Designing a minibinder for bacterial holo-[acyl-carrier-protein] synthase

The target is bacterial holo-[acyl-carrier-protein] synthase: MRVGCDIIAISRIEKIHSRHGKNFLDKFLNPKEQILIKNPATLAGLWAAKEAASKALGVGICELCSFFDIEISKDEKNAPKLKYSQKITKDFNITQTSLSISHDNGFAIAIVAVV

The starting binder is: VNFFSEGRKFLVSFALEQEGAEEEVMEAFPDKEELKRILEELLEETESPRRKRQIESLLRRADQ

The predicted pose of the binder on its target:
């Protein structure tokens, strides 16, 4: 089992987003993921989730694992779900993923577990 | 490679590519020691003399 975690100040993400808008979002979120944004906290949570997912592989965001090798969605109970690209899934022999996102006191935290 | 810094380096690099971005970087990264570490890593990776000078200017500001 592999685990990754990230925590980030919501204000850090919010400031960059407020200045650059969709240009910033397009750098790390696909259109379906951008629909998930409800407020600055959810945006920071998506960022933290992608960082945590890359850390769970032991690599971080890099040439081996880009932001677009990681896709976040919601299930029928509105819980966050995470999927890696087929390339990453094959290369790391991934069979199952789990994602949890939390926000508190100006921070977003995400935890990813990979089997 | 420090995987904690990869996403933060992307944020700083993205902001620096935008015009008028130096104040944005300073505001988004109030922890000066964190910012200095990121800028030092970016400086090592940067080949452009213009970008190097920009990063060095920000390093001096972060030191204050």
């Amino acid at each position: 089992m592999r685990v990754g975690c990230d925590i980030i100040a919501i204000s850090r993400i919010e400031k960059i987003h407020s200045r650059h808008g969709k240009n910033f979002l397009d750098k790390f979120l696909n259109p379906k993921e951008q629909i998930l944004i409800k407020n600055p906290a959810t945006l920071a949570g998506l960022w933290a989730a992608k960082e945590a997912a890359s850390k769970a592989l032991g690599v971080g965001i890099c040439e081996l694992c880009s932001f677009f090798d990681i896709e976040i969605s919601k299930d029928e109970k509105n819980a966050p779900k995470l999927k890696y690209s087929q390339k990453i899934t094959k290369d790391f022999n991934i069979t199952q993923t789990s994602l949890s996102i939390s926000h508190d006191n100006g921070f977003a935290i995400a935890i990813v577990a990979v089997v | 490679v420090n995987f904690f810094s990869e996403g933060r380096k992307f944020l700083v690099s993205f902001a620096l590519e935008q015009e008028g971005a130096e104040e944005e970087v300073m505001e988004a990264f109030p922890d000066k020691e964190e910012l200095k570490r990121i800028l030092e890593e970016l400086l090592e990776e940067t080949e452009s003399p213009r970008r190097k000078r920009q990063i060095e200017s920000l390093l001096r500001r972060a030191d204050q």

All structures and effects described here come from a prediction model, not from measurement, and may not reflect real binding.

The starting binder, our current lead, has no reliably modelled position on the target. What happens with the swaps p.Phe14Leu, in its first helix, and p.Phe29Met, in a loop?

Result: The design ranks lower. Both aromatic rings give way to flexible hydrophobic chains, but the placement stays uncertain, so contacts cannot explain the drop.

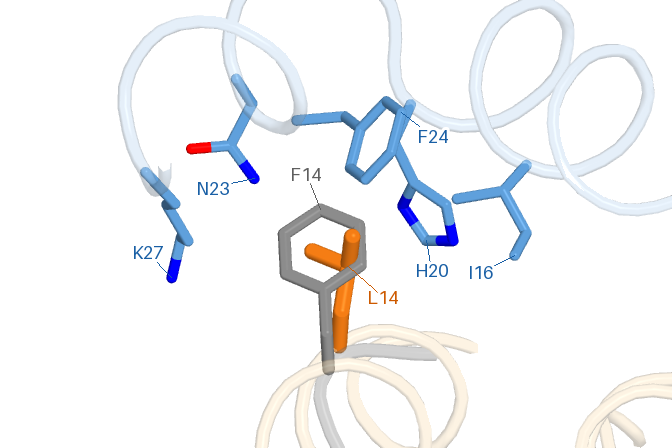
The p.Phe14Leu site with target Ile16, His20 and Phe24; in close-ups the old side chain is gray, the new one orange and the target's residues blue. Dashes in these pictures mark polar contacts in a single prediction; only those that persist from model to model count as bonds in the text.

What about p.Glu24Asp in the binder's second helix with p.Glu34Leu in its third?

Result: The pair is predicted to be deleterious. One acid is shortened and another removed, and no dependable interface emerges.

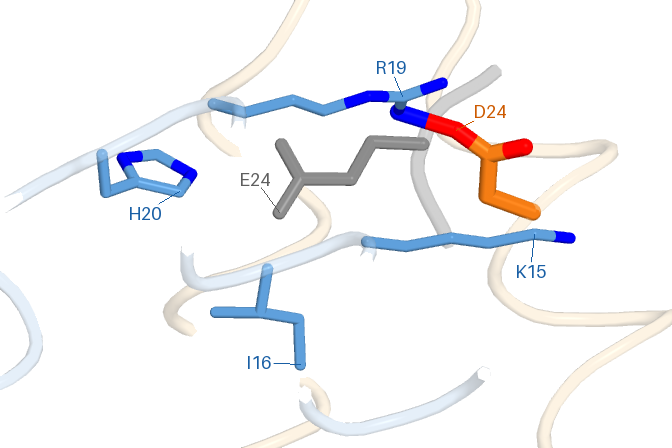
The p.Glu24Asp site with target Lys15, Ile16, Arg19 and His20.

How does p.Gly7Tyr fare, putting a large ring where the first helix has no side chain?

Result: It ranks worse. The binder still has no trustworthy position, leaving the cause open.

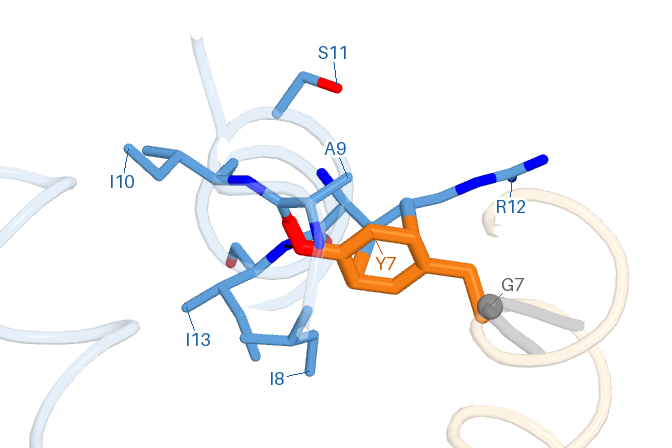
The p.Gly7Tyr site, with the old binder laid onto the new pose, beside target Ile8 through Ile13.

What if p.Arg8Lys keeps a positive charge on the first helix while p.Glu24Leu removes a negative one from the second?

Result: These swaps are expected to hurt. The model again cannot place the binder with confidence.

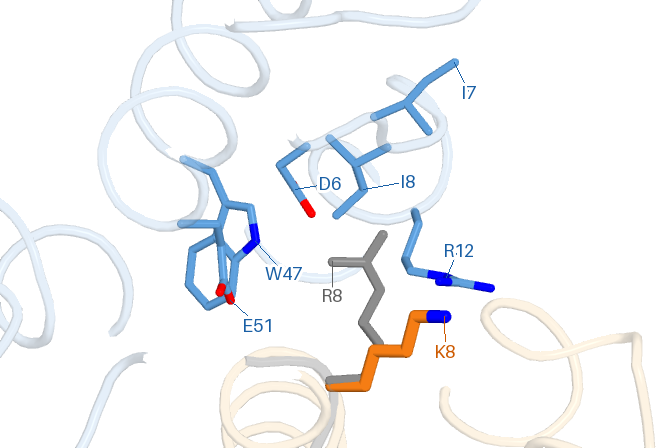
The p.Arg8Lys site with target Asp6, Ile8, Trp47 and Glu51.

What does p.Phe14Asp do, trading a hydrophobic ring for a small acid?

Result: Predicted affinity falls. Aspartate suits helices poorly in general, but there are no reliable contacts to interpret.

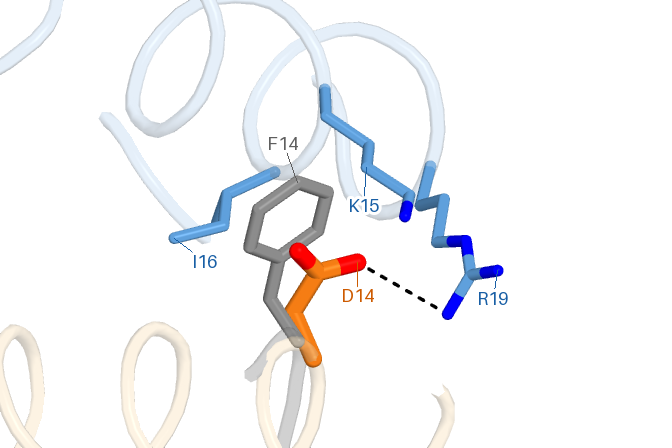
The p.Phe14Asp site, with the old binder laid onto the new pose, beside target Lys15, Ile16 and Arg19.

And p.Ala15Ile, which enlarges a small hydrophobic side chain on the first helix?

Result: The design ranks far higher and becomes the current lead. The binder now has a well-defined position, with Ile15 resting against target Ile16. The added branched surface probably completes a hydrophobic patch that holds the helix in place.

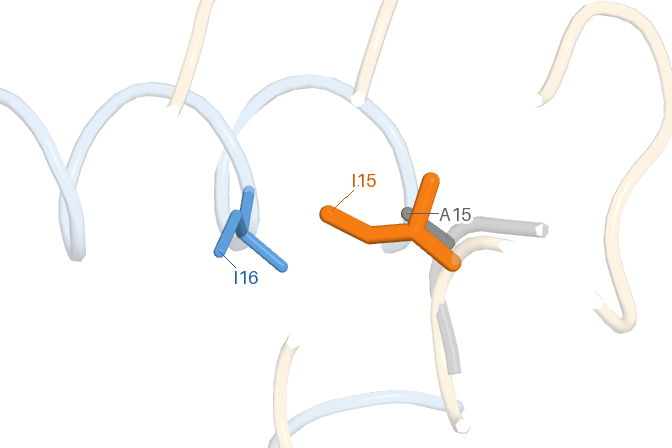
The p.Ala15Ile site with target Ile16.

Binder Phe3 grazes target Lys55, Leu11 nestles among target Ile13, Ile16, Phe24 and Trp47, and loop residue Gln18 lies against target His20. What follows from p.Phe3Met, p.Leu11Arg and p.Gln18Phe?

Result: Predicted affinity falls sharply, and the placement becomes unreliable. A charge forced into that hydrophobic pocket is the likeliest cause, though the three swaps cannot be separated.

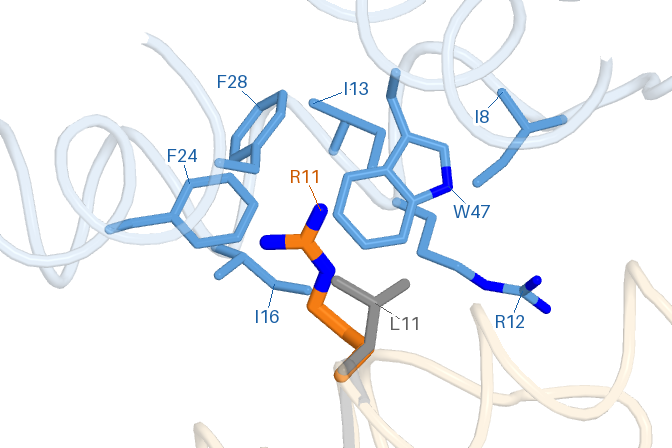
The p.Leu11Arg site, with the variant laid onto the earlier pose, beside target Ile13, Ile16, Phe24 and Trp47.

Val1, at the binder's tip, has no lasting target contact, while Glu6 on the first helix leans on target Gly60. How do p.Val1Ile and p.Glu6Ser compare?

Result: They are predicted to be neutral, and the current lead stands. Ile1 stays free, and Ser6 hydrogen-bonds to the backbone of target Ile61, perhaps an even exchange for the old contact.

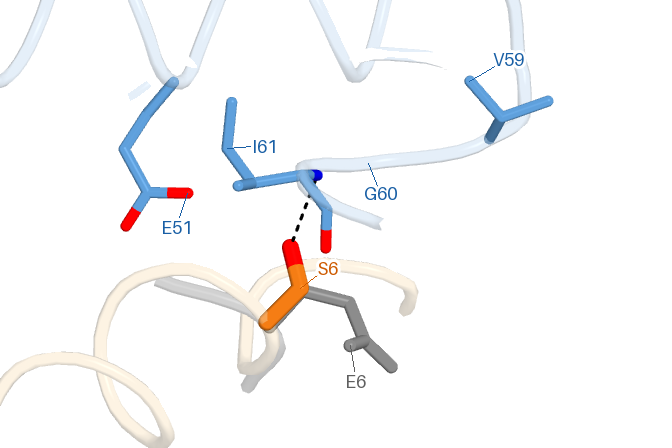
The p.Glu6Ser site with target Glu51, Val59, Gly60 and Ile61.

The backbone of binder Gly7 hydrogen-bonds to target Glu51, and Gln18 meets target His20. What comes of p.Gly7Ala with p.Gln18Ala?

Result: The design ranks far worse. Ala7 keeps the bond and presses against target Trp47 and Glu51, while Ala18 hardly reaches His20. Binder Arg8 and Leu11 lose target Ile8 and Ile13, respectively, so even a methyl group may nudge the helix out of position.

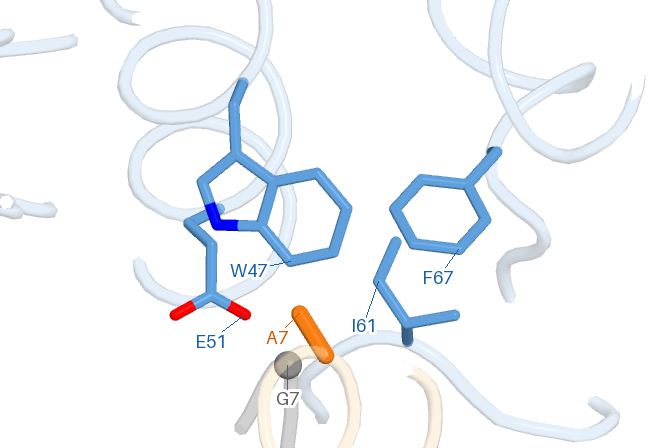
The p.Gly7Ala site with target Trp47, Glu51, Ile61 and Phe67.

Binder Glu24 touches target Arg19 and hydrogen-bonds to target His20, Glu27 forms a salt bridge with Arg19, and Phe3 skims target Lys55. What do p.Phe3Asp, p.Glu24Gln and p.Glu27Tyr bring?

Result: The combination ranks lower. Asp3 still only brushes Lys55, Gln24 loses His20, and Tyr27 contacts target Lys15 with no salt bridge to Arg19. Removing two acids beside this basic patch plausibly costs attraction.

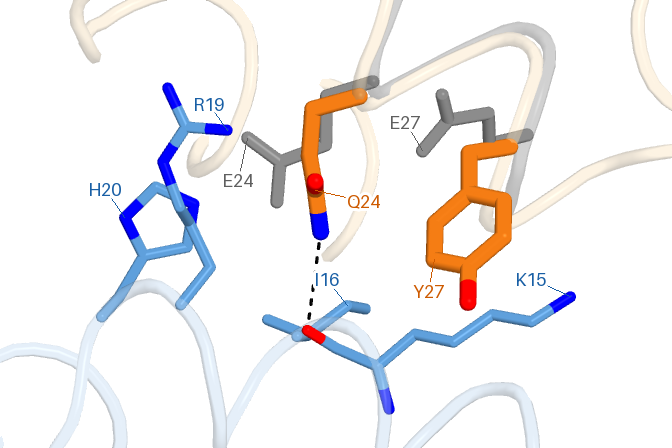
The p.Glu24Gln and p.Glu27Tyr sites with target Lys15, Arg19 and His20.

Binder Phe10 sits against target Lys27, Trp47 and Phe67, and Phe14 against target Ile16, His20, Asn23, Phe24 and Lys27. What happens when p.Phe10Leu and p.Phe14Met join p.Gly7Ala, at the glycine beside target Glu51?

Result: The set is predicted to be strongly deleterious. Leu10 retains only Lys27, and Met14 loses Ile16 and Asn23. Ala7 meets target Trp47, Ile61 and Phe67 but no longer bonds to Glu51. The slimmer side chains probably cover less surface, though the alanine may share the blame.

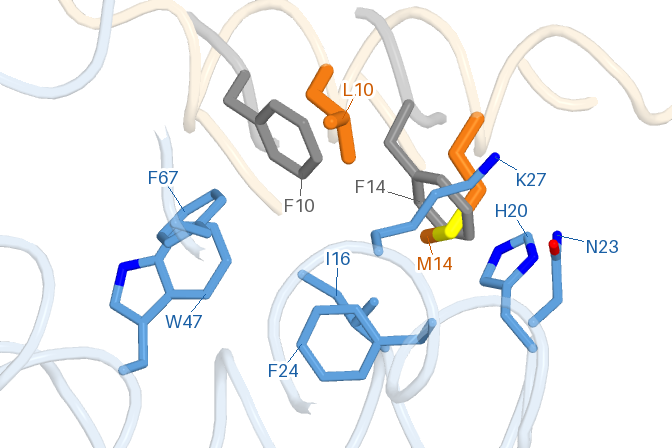
The p.Phe14Met and p.Phe10Leu sites with target Ile16, Phe24, Lys27, Trp47 and Phe67.

Binder Glu34 forms a salt bridge with target Arg12. What does reversing its charge with p.Glu34Arg do?

Result: Predicted affinity falls. Arg34 sits close to Arg12, so repulsion likely replaces attraction. Binder Leu11 also slips off target Ile13.

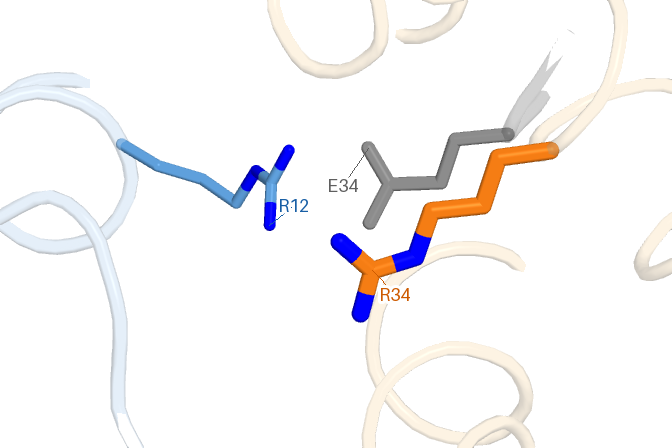
The p.Glu34Arg site with target Arg12.

What of p.Phe3Tyr, at the light contact with target Lys55, together with p.Leu11Glu, in the pocket by target Phe24 and Trp47?

Result: This design ranks far lower and has no dependable placement. Both charges tried at position 11 accompany the same collapse, suggesting that the pocket needs a nonpolar occupant, although neither was tested alone.

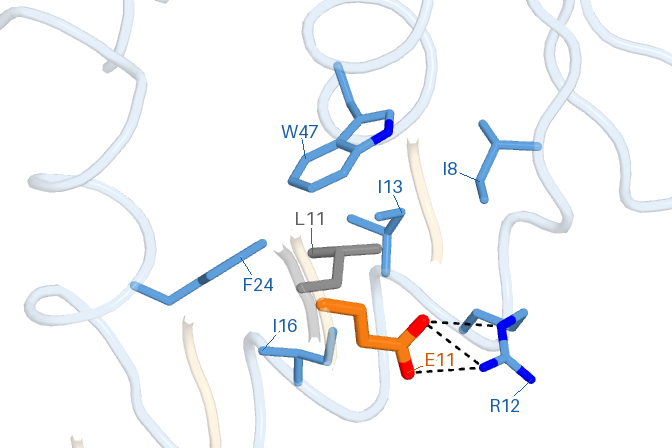
The p.Leu11Glu site with target Ile13, Ile16, Phe24 and Trp47.

Binder Glu24 contacts target Arg19 and His20, and Glu27 pairs with Arg19. How do the shorter side chains of p.Glu24Ser and p.Glu27Asp fare?

Result: They are predicted to be beneficial, and both enter the current lead. Ser24 keeps the hydrogen bond to His20. Asp27 keeps the salt bridge, lies against Arg19 and target Lys15, and bonds to Lys15 through the backbone. Shorter chains may let the second helix sit closer, apparently outweighing binder Arg8's lost contacts with target Asp6, Ile7 and Ile8.

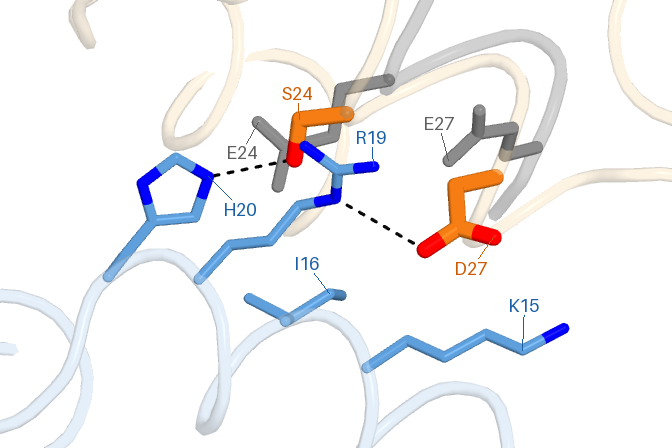
The p.Glu24Ser and p.Glu27Asp sites with target Lys15, Arg19 and His20.

Binder Glu23, on the second helix, brushes target Arg19, while Phe29 rests on target Arg12 and Glu34 pairs with it. What follows from p.Glu23Lys, p.Phe29Leu and p.Glu34Arg?

Result: The trio is expected to hurt badly, and the model loses confidence in the placement. Two acids turn positive near target arginines, which probably brings repulsion, and losing the ring may add to the cost.

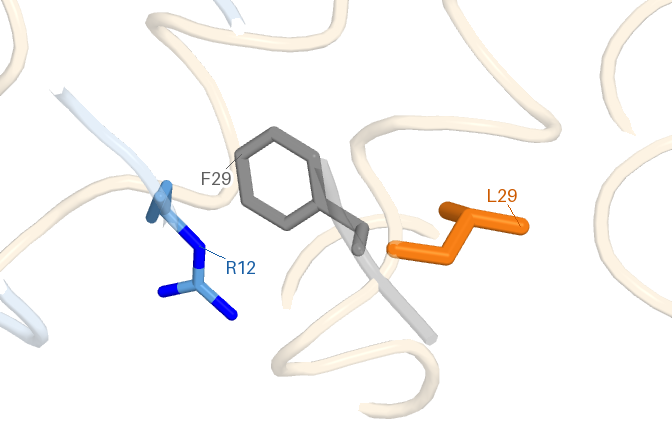
The p.Phe29Leu site, with the variant laid onto the earlier pose, beside target Arg12.

In the current lead, Glu6, loop residue Gly20 and third-helix Arg37 make no persistent target contact. What do p.Glu6Ala, p.Gly20Asp and p.Arg37Glu change?

Result: Predicted affinity rises, and the current lead takes all three. Asp20 forms a salt bridge with target Arg19, Ala6 grazes target Ile61, and Glu37 remains free. Binder Gln18 gains a hydrogen bond to target Asn23. The new charge pair is a plausible reason, but no design isolates it.

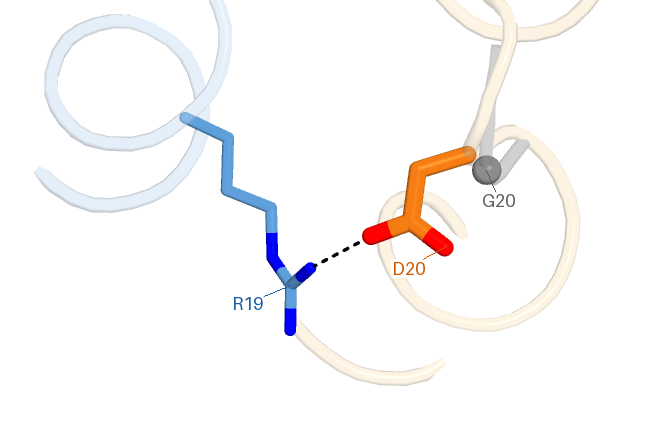
The p.Gly20Asp site with target Arg19.

Binder Gly7 now lightly touches target Trp47 and Glu51, and Glu23 skims target Arg19. What about p.Gly7Lys with p.Glu23Gln?

Result: The design ranks much worse. Gln23 still skims Arg19, and Lys7 gains a salt bridge to target Asp6 and a hydrogen bond to target Ile7's backbone. Yet binder Phe10, Leu11 and Asp27 lose their packing with target Lys27, Ile13 and Lys15, respectively. Making room for lysine may shift the binder, costing more than the new bonds repay.

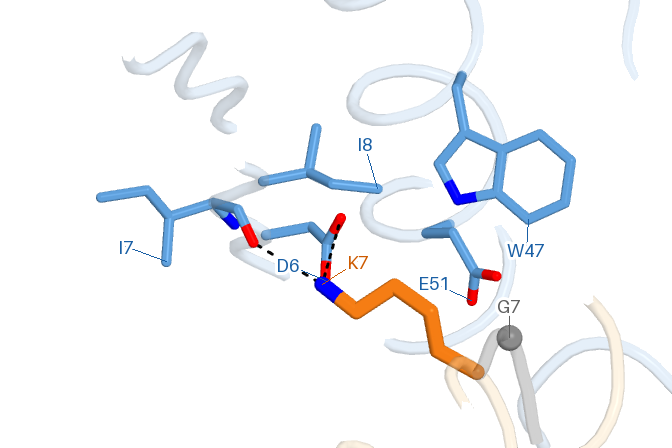
The p.Gly7Lys site with target Asp6, Ile7, Trp47 and Glu51.

Binder Phe4, on the first helix, lies against target Lys55, Ile15 meets target Ile16, and Glu34 pairs with target Arg12. How do p.Phe4Gln, p.Ile15Val and p.Glu34Trp fare?

Result: Predicted affinity drops steeply. Gln4 scarcely reaches Lys55, Val15 still touches Ile16, and Trp34 leans on Arg12 without a salt bridge. Binder Ser24 switches from target His20 to Arg19, and Asp27 loses its salt bridge to target Lys15. Several losses probably add up.

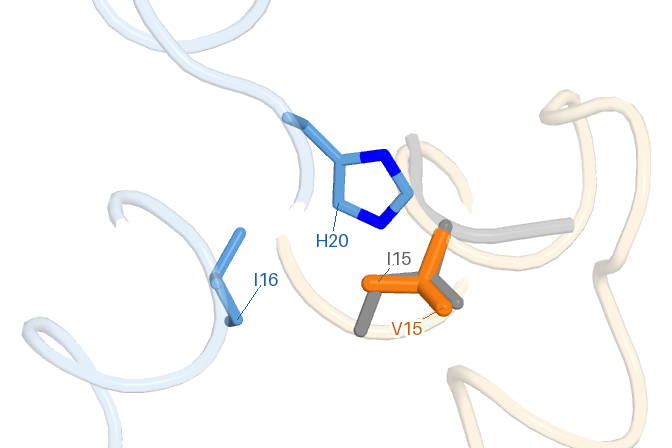
The p.Ile15Val site with target Ile16 and His20.

Binder Ile15 and second-helix Ala28 both touch target Ile16, Ala28's backbone bonds to target Arg12, and Gln18 engages target His20 and Asn23. What do p.Ile15Asp, p.Gln18Asp and p.Ala28Asn do?

Result: They are predicted to be highly deleterious, leaving no reliable placement. Surrounding hydrophobic Ile16 with polar groups is a likely cause.

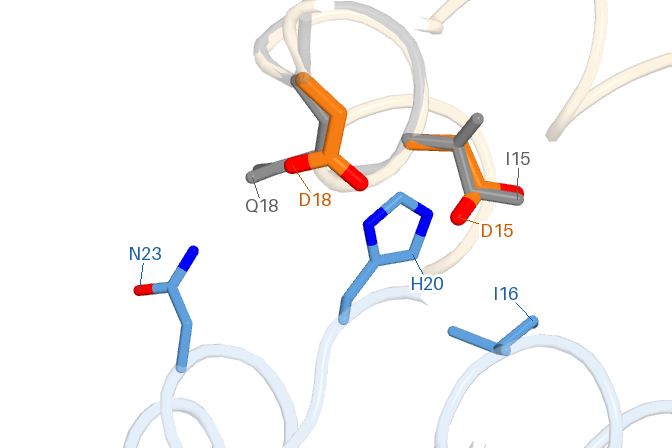
The p.Gln18Asp and p.Ile15Asp sites, with the variant laid onto the earlier pose, beside target Ile16, His20 and Asn23.

The best design overall carries p.Glu6Ala, p.Ala15Ile, p.Gly20Asp, p.Glu24Ser, p.Glu27Asp and p.Arg37Glu. It ranks far above the start and has a confidently modelled interface.

Its sequence is: VNFFSAGRKFLVSFILEQEDAEESVMDAFPDKEELKEILEELLEETESPRRKRQIESLLRRADQ

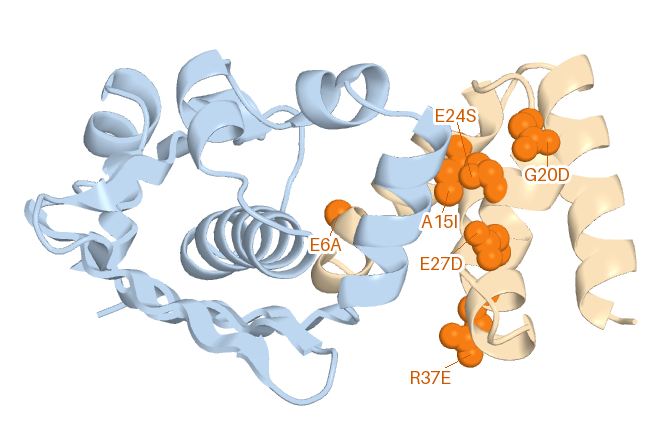
The final complex, with the target pale blue, the binder pale orange and the side chains that differ from the start as orange spheres.

The predictions favor a hydrophobic face on the binder's first helix: aromatic rings at 10 and 14, leucine at 11 and isoleucine at 15, together covering target Ile13, Ile16, Phe24, Trp47 and Phe67. Ile15 has the clearest support, since that swap was made alone. Phe4 on target Lys55 and Ala28 on target Ile16 extend the packing.

Around this core, the predictions favor acids facing the target's basic residues: Asp20 and Asp27 for Arg19, Asp27 also for Lys15, and Glu34 for Arg12, where binder Phe29 rests too. Binder Gln18 and Ser24 supply hydrogen bonds to target Asn23 and His20.

They disfavor charges in the hydrophobic core, positive residues facing the target's arginines, and anything larger than glycine at binder position 7, although much of this evidence comes from combined swaps.